Target sequence, a DsrE family protein from Methanoregula: RSLTDMIHRFRRNHIILGENVASIHLKKDTSPSFSSEETGLFPPLTILVTSTPYGTEKALGAISLGVAAAAQGIVTRVIFIEDGVYGLSGSHQLEKGTPSFNLQEMINLVAGSENLQFFAFQPSLHLREVMKNPKLNAVLDIGMPELGNLLFSSPKGGQAGHQRVLFF

Starting design, an 80-residue minibinder: MKITFTFNDKDDKKLEKIIKKFAKDVKKLLDKKKGKLSNEEAVKILFKLKRKLKKEGGYEDVDIPLPVKPSGDIYIDVIV

This is the structural model for those sequences.
Amino acid sequence: RSLTDMIHRFRRNHIILGENVASIHLKKDTSPSFSSEETGLFPPLTILVTSTPYGTEKALGAISLGVAAAAQGIVTRVIFIEDGVYGLSGSHQLEKGTPSFNLQEMINLVAGSENLQFFAFQPSLHLREVMKNPKLNAVLDIGMPELGNLLFSSPKGGQAGHQRVLFF
Amino acid sequence: MKITFTFNDKDDKKLEKIIKKFAKDVKKLLDKKKGKLSNEEAVKILFKLKRKLKKEGGYEDVDIPLPVKPSGDIYIDVIV
Repeated sequence: RSLTDMIHRFRRNHIILGENVASIHLKKDTSPSFSSEETGLFPPLTILVTSTPYGTEKALGAISLGVAAAAQGIVTRVIFIEDGVYGLSGSHQLEKGTPSFNLQEMINLVAGSENLQFFAFQPSLHLREVMKNPKLNAVLDIGMPELGNLLFSSPKGGQAGHQRVLFF
Repeated sequence: MKITFTFNDKDDKKLEKIIKKFAKDVKKLLDKKKGKLSNEEAVKILFKLKRKLKKEGGYEDVDIPLPVKPSGDIYIDVIV
């Protein structure tokens, strides 16, 4: 059965991948990091912000990474999902200096940056009763079809994607 | 369709156990769905794996490269 074949291939791929991972490390020993000039293109980076901005700096860290990656020419998407949507709240008492205010200020500051896009997962907003701040014009609401396409659709032209997905 | 799980530390037996168990759960789902998963179902699998890694293994900052093949096969490489 196909999943049974996957489990057997996963066992073999894990052993083979372990050897391949070691070979990849050995090939990297003598080479510098890839430059955009050498590859010509970087795969997209998708950062899934699942953490509230309260009690952790992960959401700010995610945006900082996204800005740095976009500055390197990497197409970068920052998606607020699960508890991450709490950072987008537009409560009428969004106080200066709070984590949510600082997060939204940073989003607005970097809005319009080349290679950088912001999204909010609408089902997470709905489930948590979060009203997104209307001043966050750069943060586009997406549903499950769009999220699935961002994460799992093949790149145009049929080439294998090397998309990176990070959880913050 | 095929879904392949790999991970970045072959000597981490805790991680290996979590991923093997999760792969069995995915097999049950694939059997129920007759070997076909939508993108929505794939997203749910991805987030279930993320939650399981946190809850059972304490892994929080997971990097998941997703080399999506033209065949529609899905590769989930867990980097902890």

The site combines a hydrophobic patch, including target Met144, Leu147, Phe152 and Phe167, with a strand running from target Gly161 to Phe167. Charged target residues, among them Arg11, Lys58, Glu82 and Arg164, lie around it. The binder lays its second helix across the patch and pairs its second strand with the target's strand. All structures and binding effects described here are computed, not measured.

The first candidate adds Lys24Arg and Val62Lys to the starting design and underperforms in silico. Binder position 24, in the first helix, makes no lasting contact with either side chain. On the second strand, Val62 shares a backbone hydrogen bond with target Phe167, whereas Lys62 only grazes that residue and target Lys58. The binder moves, and its Ile64 also unpairs from target Val165. Lysine may suit this spot poorly, being a weaker strand former and close to another positive charge.

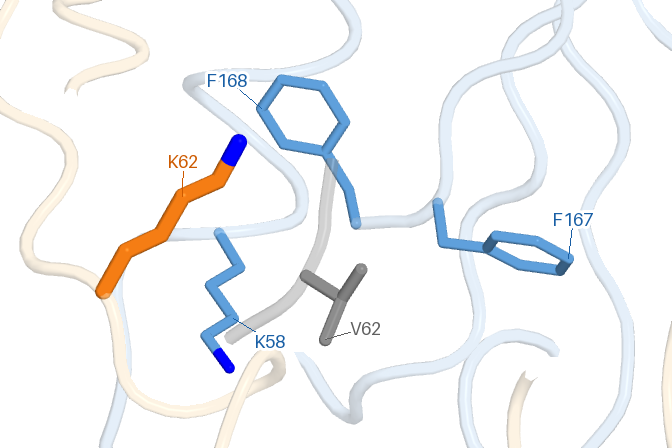
Val62Lys near target Lys58, Phe167 and Phe168, with the old side chain overlaid in gray, the new one in orange and target residues in blue. Each close-up shows one of several predicted models, with close polar atoms joined by dashes; only those that persist from model to model count as bonds in the text.

Met1Gly, Phe7Leu, Val43Leu and Lys50Leu together give a large predicted loss. No reliable complex emerges. Binder positions 1 and 7 had no stable target contact, but the other two sit on the interface helix: Val43 rested against target Met144, Leu147 and Phe152, and Lys50 formed a salt bridge with target Glu82. Leucine cannot supply that charge, though the blame cannot be assigned to one substitution.

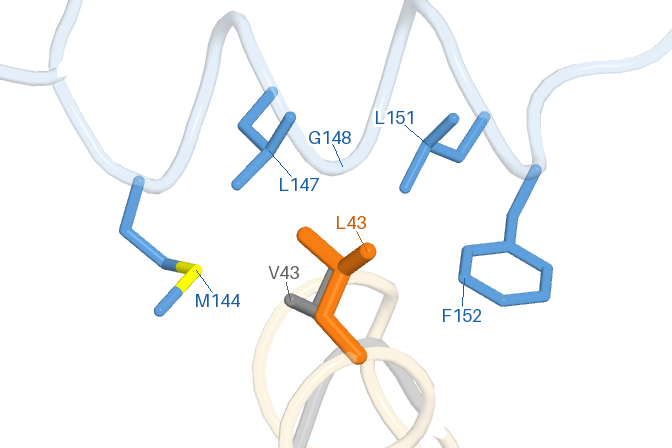
Val43Leu superimposed on the earlier complex, beside target Met144, Leu147 and Phe152.

With Ala42Leu and Val68Ala, the design is expected to be a stronger binder. Helix position 42 still meets target Phe152, and leucine may cover the ring better. On the strand, Ala68 gives up valine's contact with target Ser154 and its backbone bond to target Gly161. The binder resettles and sheds some salt bridges, so the contacts do not readily explain the gain. This candidate becomes the running best.

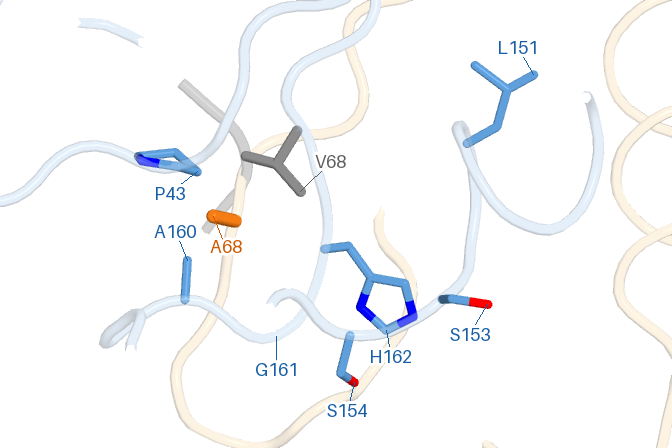
Val68Ala among target Ser154, Ala160, Gly161 and His162.

Asp61Asn alone is predicted to destabilize the complex. In the loop before the binder's second strand, a salt bridge to target Lys58 becomes a hydrogen bond. The amide keeps aspartate's shape without its charge, which appears to matter in this background.

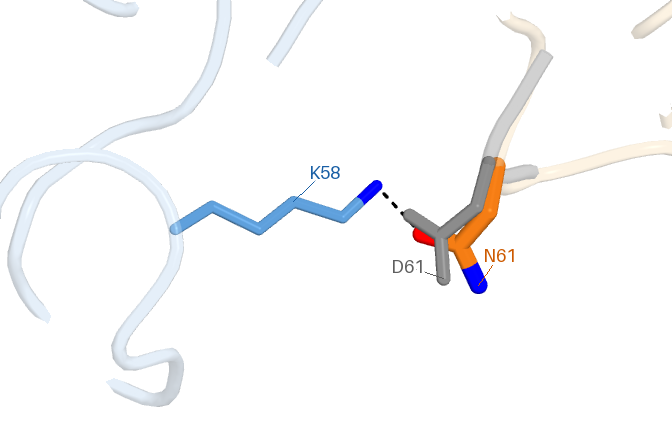
Asp61Asn beside target Lys58, with the earlier binder overlaid.

The next candidate, Val43Phe with Pro65Leu, underperforms the running best in silico. Phe43 reaches target Ile81 and Leu151 but leaves target Phe152, while Leu65 on the strand settles against target Arg164. Binder Lys50 loses its salt bridge to target Glu82. The bulky ring may disturb the seating of the helix enough to outweigh the new contacts.

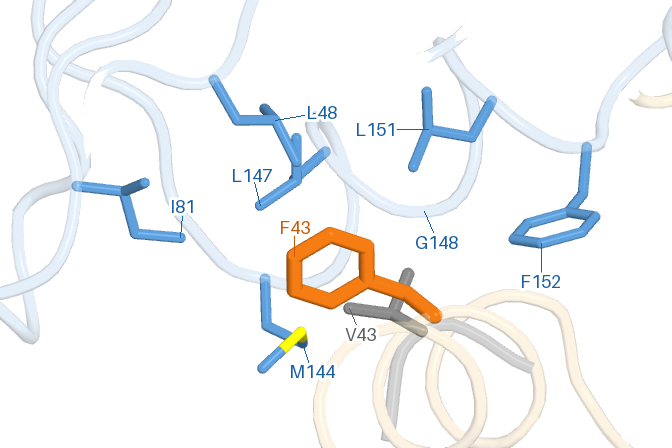
Val43Phe among target Ile81, Met144, Leu147, Leu151 and Phe152.

Combining Leu42Ala, Val43Ala, Pro67Trp and Ile74Leu produces a large predicted loss. Ala42 still touches target Phe152, but Ala43 only skims the patch that valine filled. Trp67 gains a hydrogen bond to target His162, and Leu74, in the third strand, reaches target Phe152. These additions probably cannot offset the smaller hydrophobic face of the helix.

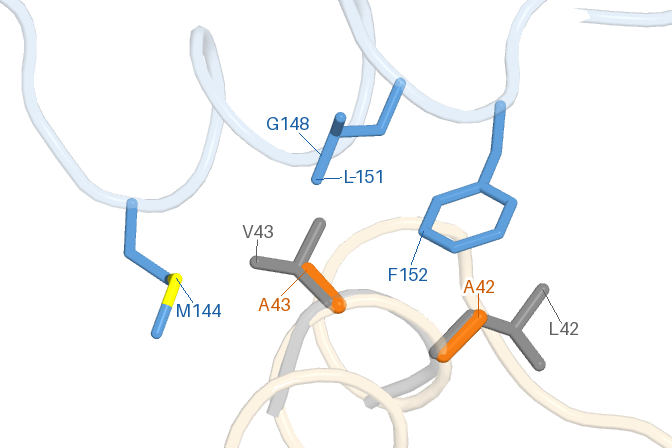
Val43Ala and Leu42Ala near target Met144, Leu151 and Phe152, with the earlier binder overlaid.

Leu42Val, Val43Ala, Val62Ile and Ile74Met likewise yield what is expected to be a much weaker binder. Its placement is too uncertain for new contacts to be read. Binder positions 62 and 74 had little or no target contact in the running best, so suspicion falls again on shrinking the helix residues that cover target Phe152.

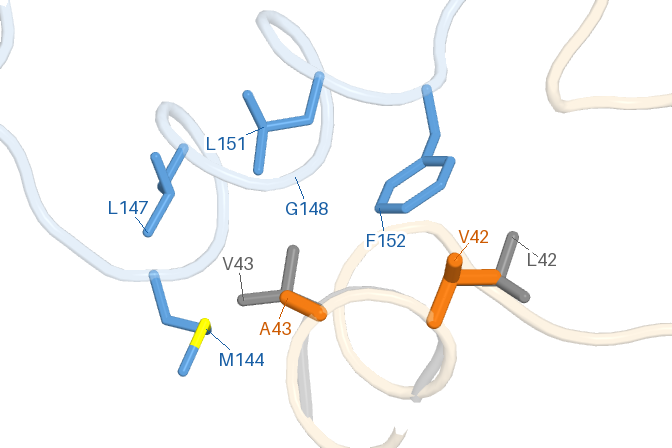
Val43Ala and Leu42Val superimposed on the earlier complex, near target Met144, Leu147 and Phe152.

The set Asn39Gln, Glu40Leu, Leu42Pro and Leu46Phe is predicted to destabilize the complex severely. The model finds no convincing way to dock it. All belong to the interface helix, where Asn39 hydrogen-bonded to target Ser153, and Glu40, Leu42 and Leu46 touched target Met144, Phe152 and Phe167, respectively. Proline is a plausible culprit because it cannot donate a helical backbone hydrogen bond.

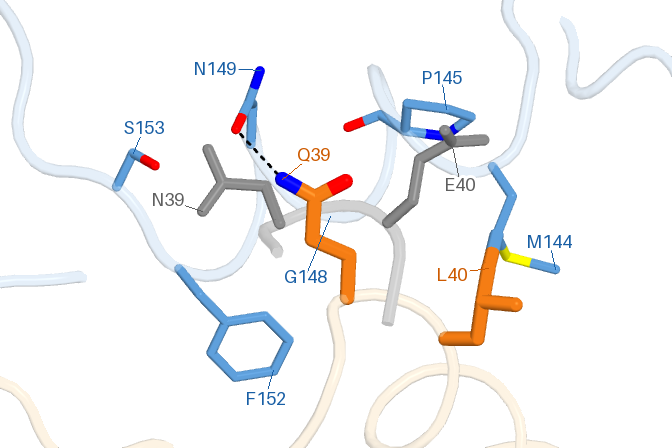
Asn39Gln and Glu40Leu near target Met144, Gly148, Phe152 and Ser153.

Lys50Ala, made on its own, causes a large predicted loss. Alanine still touches target Phe167 but loses both the contact with target Thr50 and the salt bridge to target Glu82. The binder shifts and recovers some polar contacts elsewhere, to little avail. This isolated substitution suggests that the helix needs lysine's reach and positive charge here.

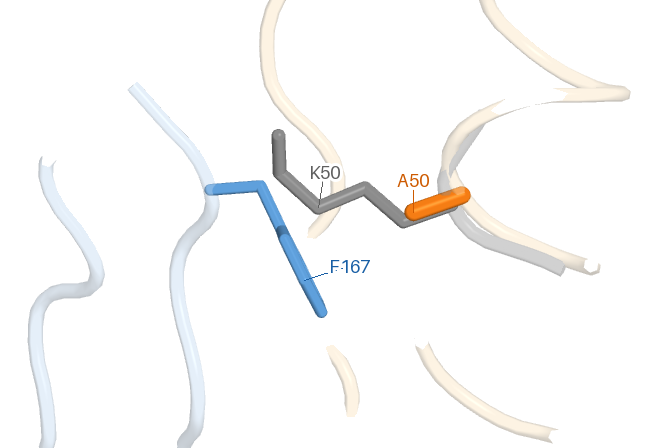
Lys50Ala beside target Phe167, with the earlier binder overlaid.

A candidate carrying Val43Thr, Lys44Leu, Leu66Lys and Asp73Thr underperforms badly in silico. No dependable arrangement is found. Binder Lys44 and Asp73 contributed little direct contact, whereas Val43 lay on the hydrophobic patch and strand residue Leu66 lay against target Phe152 and Val165. Burying a hydroxyl and a charge in their places is probably costly.

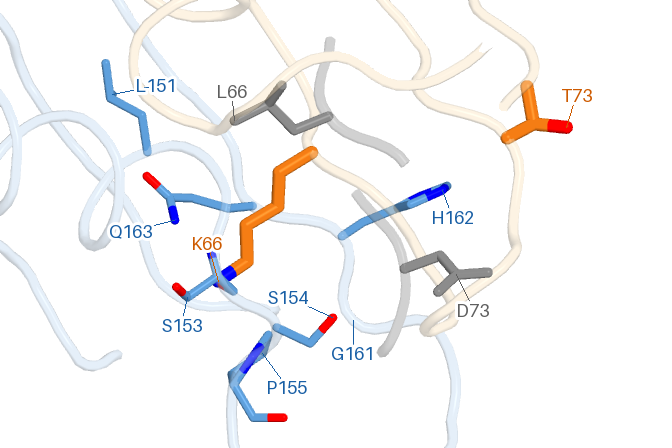
Leu66Lys and Asp73Thr, with target Leu151, Ser153, His162 and Gln163.

Lys44Met, Phe47Leu, Asp63Gln and Pro65Ala leave predicted binding essentially unchanged. Met44 gains contact with target Met144, while Leu47 keeps target Ile81 but loses phenylalanine's hold on target Leu48, Glu82 and Phe167. Gln63 exchanges a salt bridge with target Arg11 for a hydrogen bond with target Arg164, and Ala65 remains peripheral. Gains and losses may cancel, and none of these substitutions is kept.

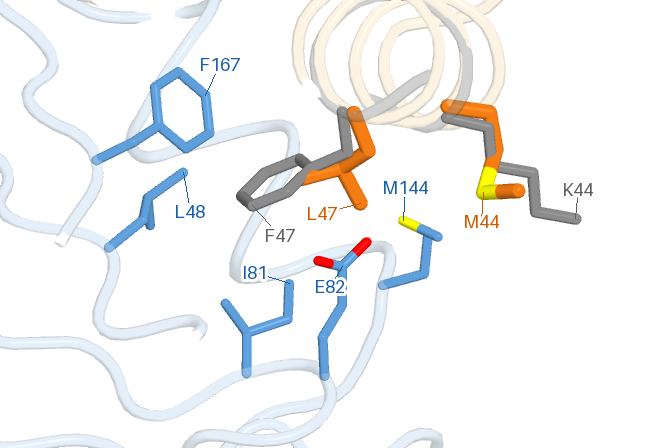
Phe47Leu and Lys44Met near target Ile81, Met144 and Phe167, with the earlier binder overlaid.

The single substitution Phe47Met is predicted to stabilize the complex. Methionine retains target Ile81, Glu82 and Phe167, releasing only target Leu48. As the binder adjusts, its Leu46 reaches target Val165, its Glu60 pairs with target Lys58, and its Val62 backbone bonds to target Arg11. A long, flexible side chain may let the helix seat better than a rigid ring does. Met47 joins the running best.

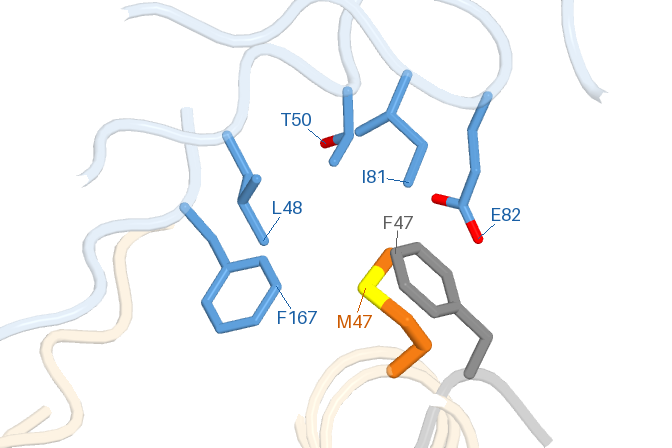
Phe47Met among target Leu48, Ile81, Glu82 and Phe167.

Asn8Gln, Asn39Tyr, Leu42Phe and Pro67Ile bring a large predicted loss. The resulting complex is too uncertain to interpret. Binder Asn8 and Pro67 were at most marginal to the interface, but Asn39 and Leu42 both lay against target Phe152. Aromatic rings at these neighboring helix positions may crowd that surface.

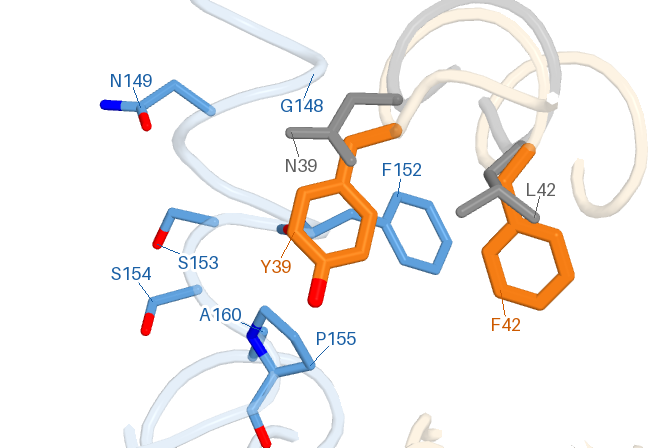
Asn39Tyr and Leu42Phe superimposed on the earlier complex, near target Gly148, Phe152 and Ser153.

Ile64Met is expected to make a weaker binder. Both side chains touch target Phe167, and the backbone bond to target Val165 survives, so the local contacts do not explain the result. The binder does shift, breaking the bond from its Val62 to target Arg11. Isoleucine, branched at the beta carbon, may hold the strand more firmly.

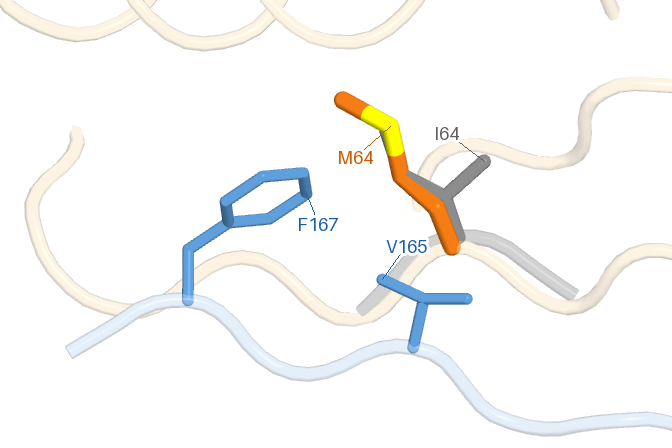
Ile64Met beside target Val165 and Phe167, with the earlier binder overlaid.

Pairing Val43Trp with Ile79Leu gives a candidate that greatly underperforms in silico. It has no well-defined position on the target. Ile79, in the binder's third strand, only brushed the target, so the likelier cause is tryptophan's bulk in the space valine occupied beside target Met144, Leu147 and Phe152.

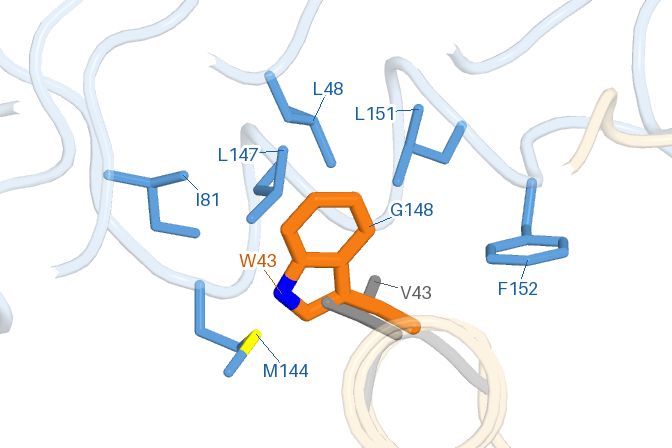
Val43Trp superimposed on the earlier complex, among target Met144, Leu147, Leu151 and Phe152.

Asp61Asn, Val62Ile, Pro65Asp and Pro67Ile together give a predicted gain. Ile62 keeps the backbone bond to target Phe167 and adds side-chain contact with it. Where the prolines made only glancing contact, Asp65 forms a salt bridge with target Arg164 and a hydrogen bond with target His162, and Ile67 rests against that histidine. Removing prolines may also regularize the strand. Binder Asp63 switches its charge partner from target Arg164 to Arg11.

Asn61 again gives up the salt bridge to target Lys58, perhaps more tolerably now that binder Glu60 supplies one. No single substitution can be credited, and all four enter the running best.

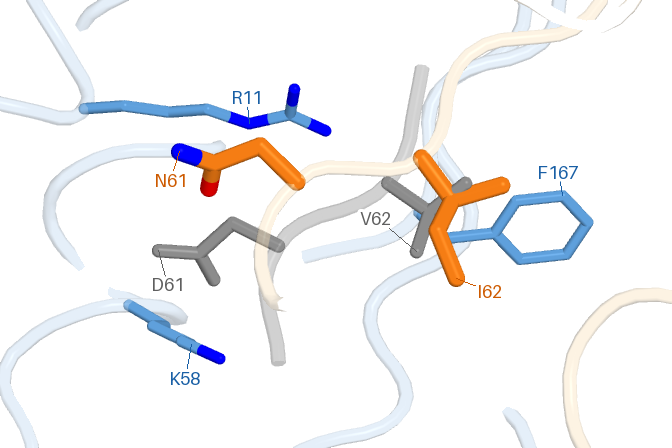
Val62Ile and Asp61Asn near target Arg11, Lys58 and Phe167.

Asn39Gln with Leu46Arg is predicted to destabilize the complex greatly. No trustworthy binding mode remains. Arginine puts a charge where leucine met target Phe152, probably an expensive burial, and the longer glutamine may miss asparagine's hydrogen bond to target Ser153.

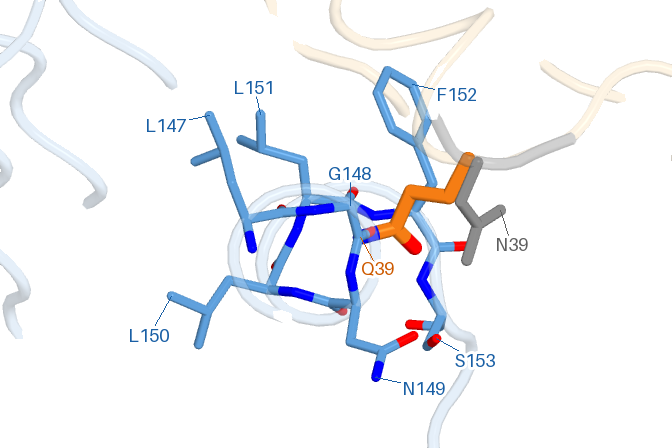
Asn39Gln superimposed on the earlier complex, near target Gly148, Asn149, Phe152 and Ser153.

Leu46Met makes no appreciable difference to predicted binding. Methionine keeps target Phe152 and extends to target Leu151, Val165 and Phe167 as the binder shifts. Broader contact evidently need not improve the prediction, perhaps because ordering a flexible side chain has a cost. Leu46 stays.

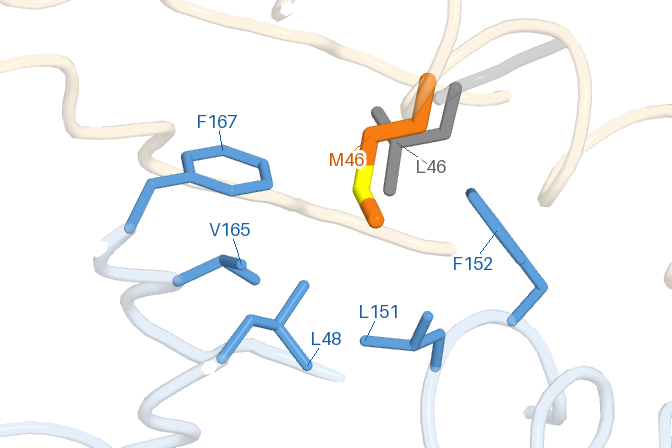
Leu46Met among target Leu151, Phe152, Val165 and Phe167.

The best design overall carries Ala42Leu, Phe47Met, Asp61Asn, Val62Ile, Pro65Asp, Pro67Ile and Val68Ala. It far outperforms the starting design in silico, and its interface is modelled with confidence.

Final sequence: MKITFTFNDKDDKKLEKIIKKFAKDVKKLLDKKKGKLSNEELVKILMKLKRKLKKEGGYENIDIDLIAKPSGDIYIDVIV

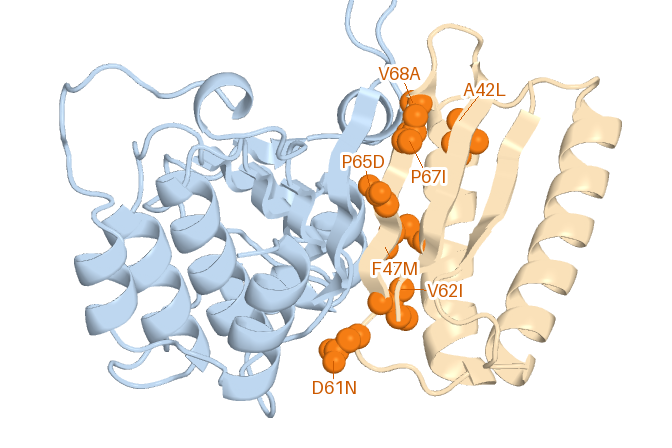
The final complex, with the target in pale blue, the binder in pale orange and side chains that differ from the start as orange spheres.

Against this target, the predictions favor a helix with moderately sized hydrophobic side chains: Leu42 and leucine or methionine at 46 against target Phe152, Val43 against target Met144 and Leu147, and Met47 against target Ile81 and Phe167. Every candidate replacing Val43 or Asn39 fares worse, although neither is changed alone. The clearest charge requirement is binder Lys50 opposite target Glu82.

The predictions also favor a proline-free strand whose positions 62, 64, 66 and 68 pair with the backbone of target Phe167, Val165, Gln163 and Gly161. Branched hydrophobic side chains suit binder positions 62, 64 and 66, while binder Glu60, Asp63 and Asp65 complement target Lys58, Arg11 and Arg164. The patterns to avoid are removing the lysine at 50, placing charges on the hydrophobic patch, putting proline in the interface helix, and making position 43 smaller, bulkier or polar.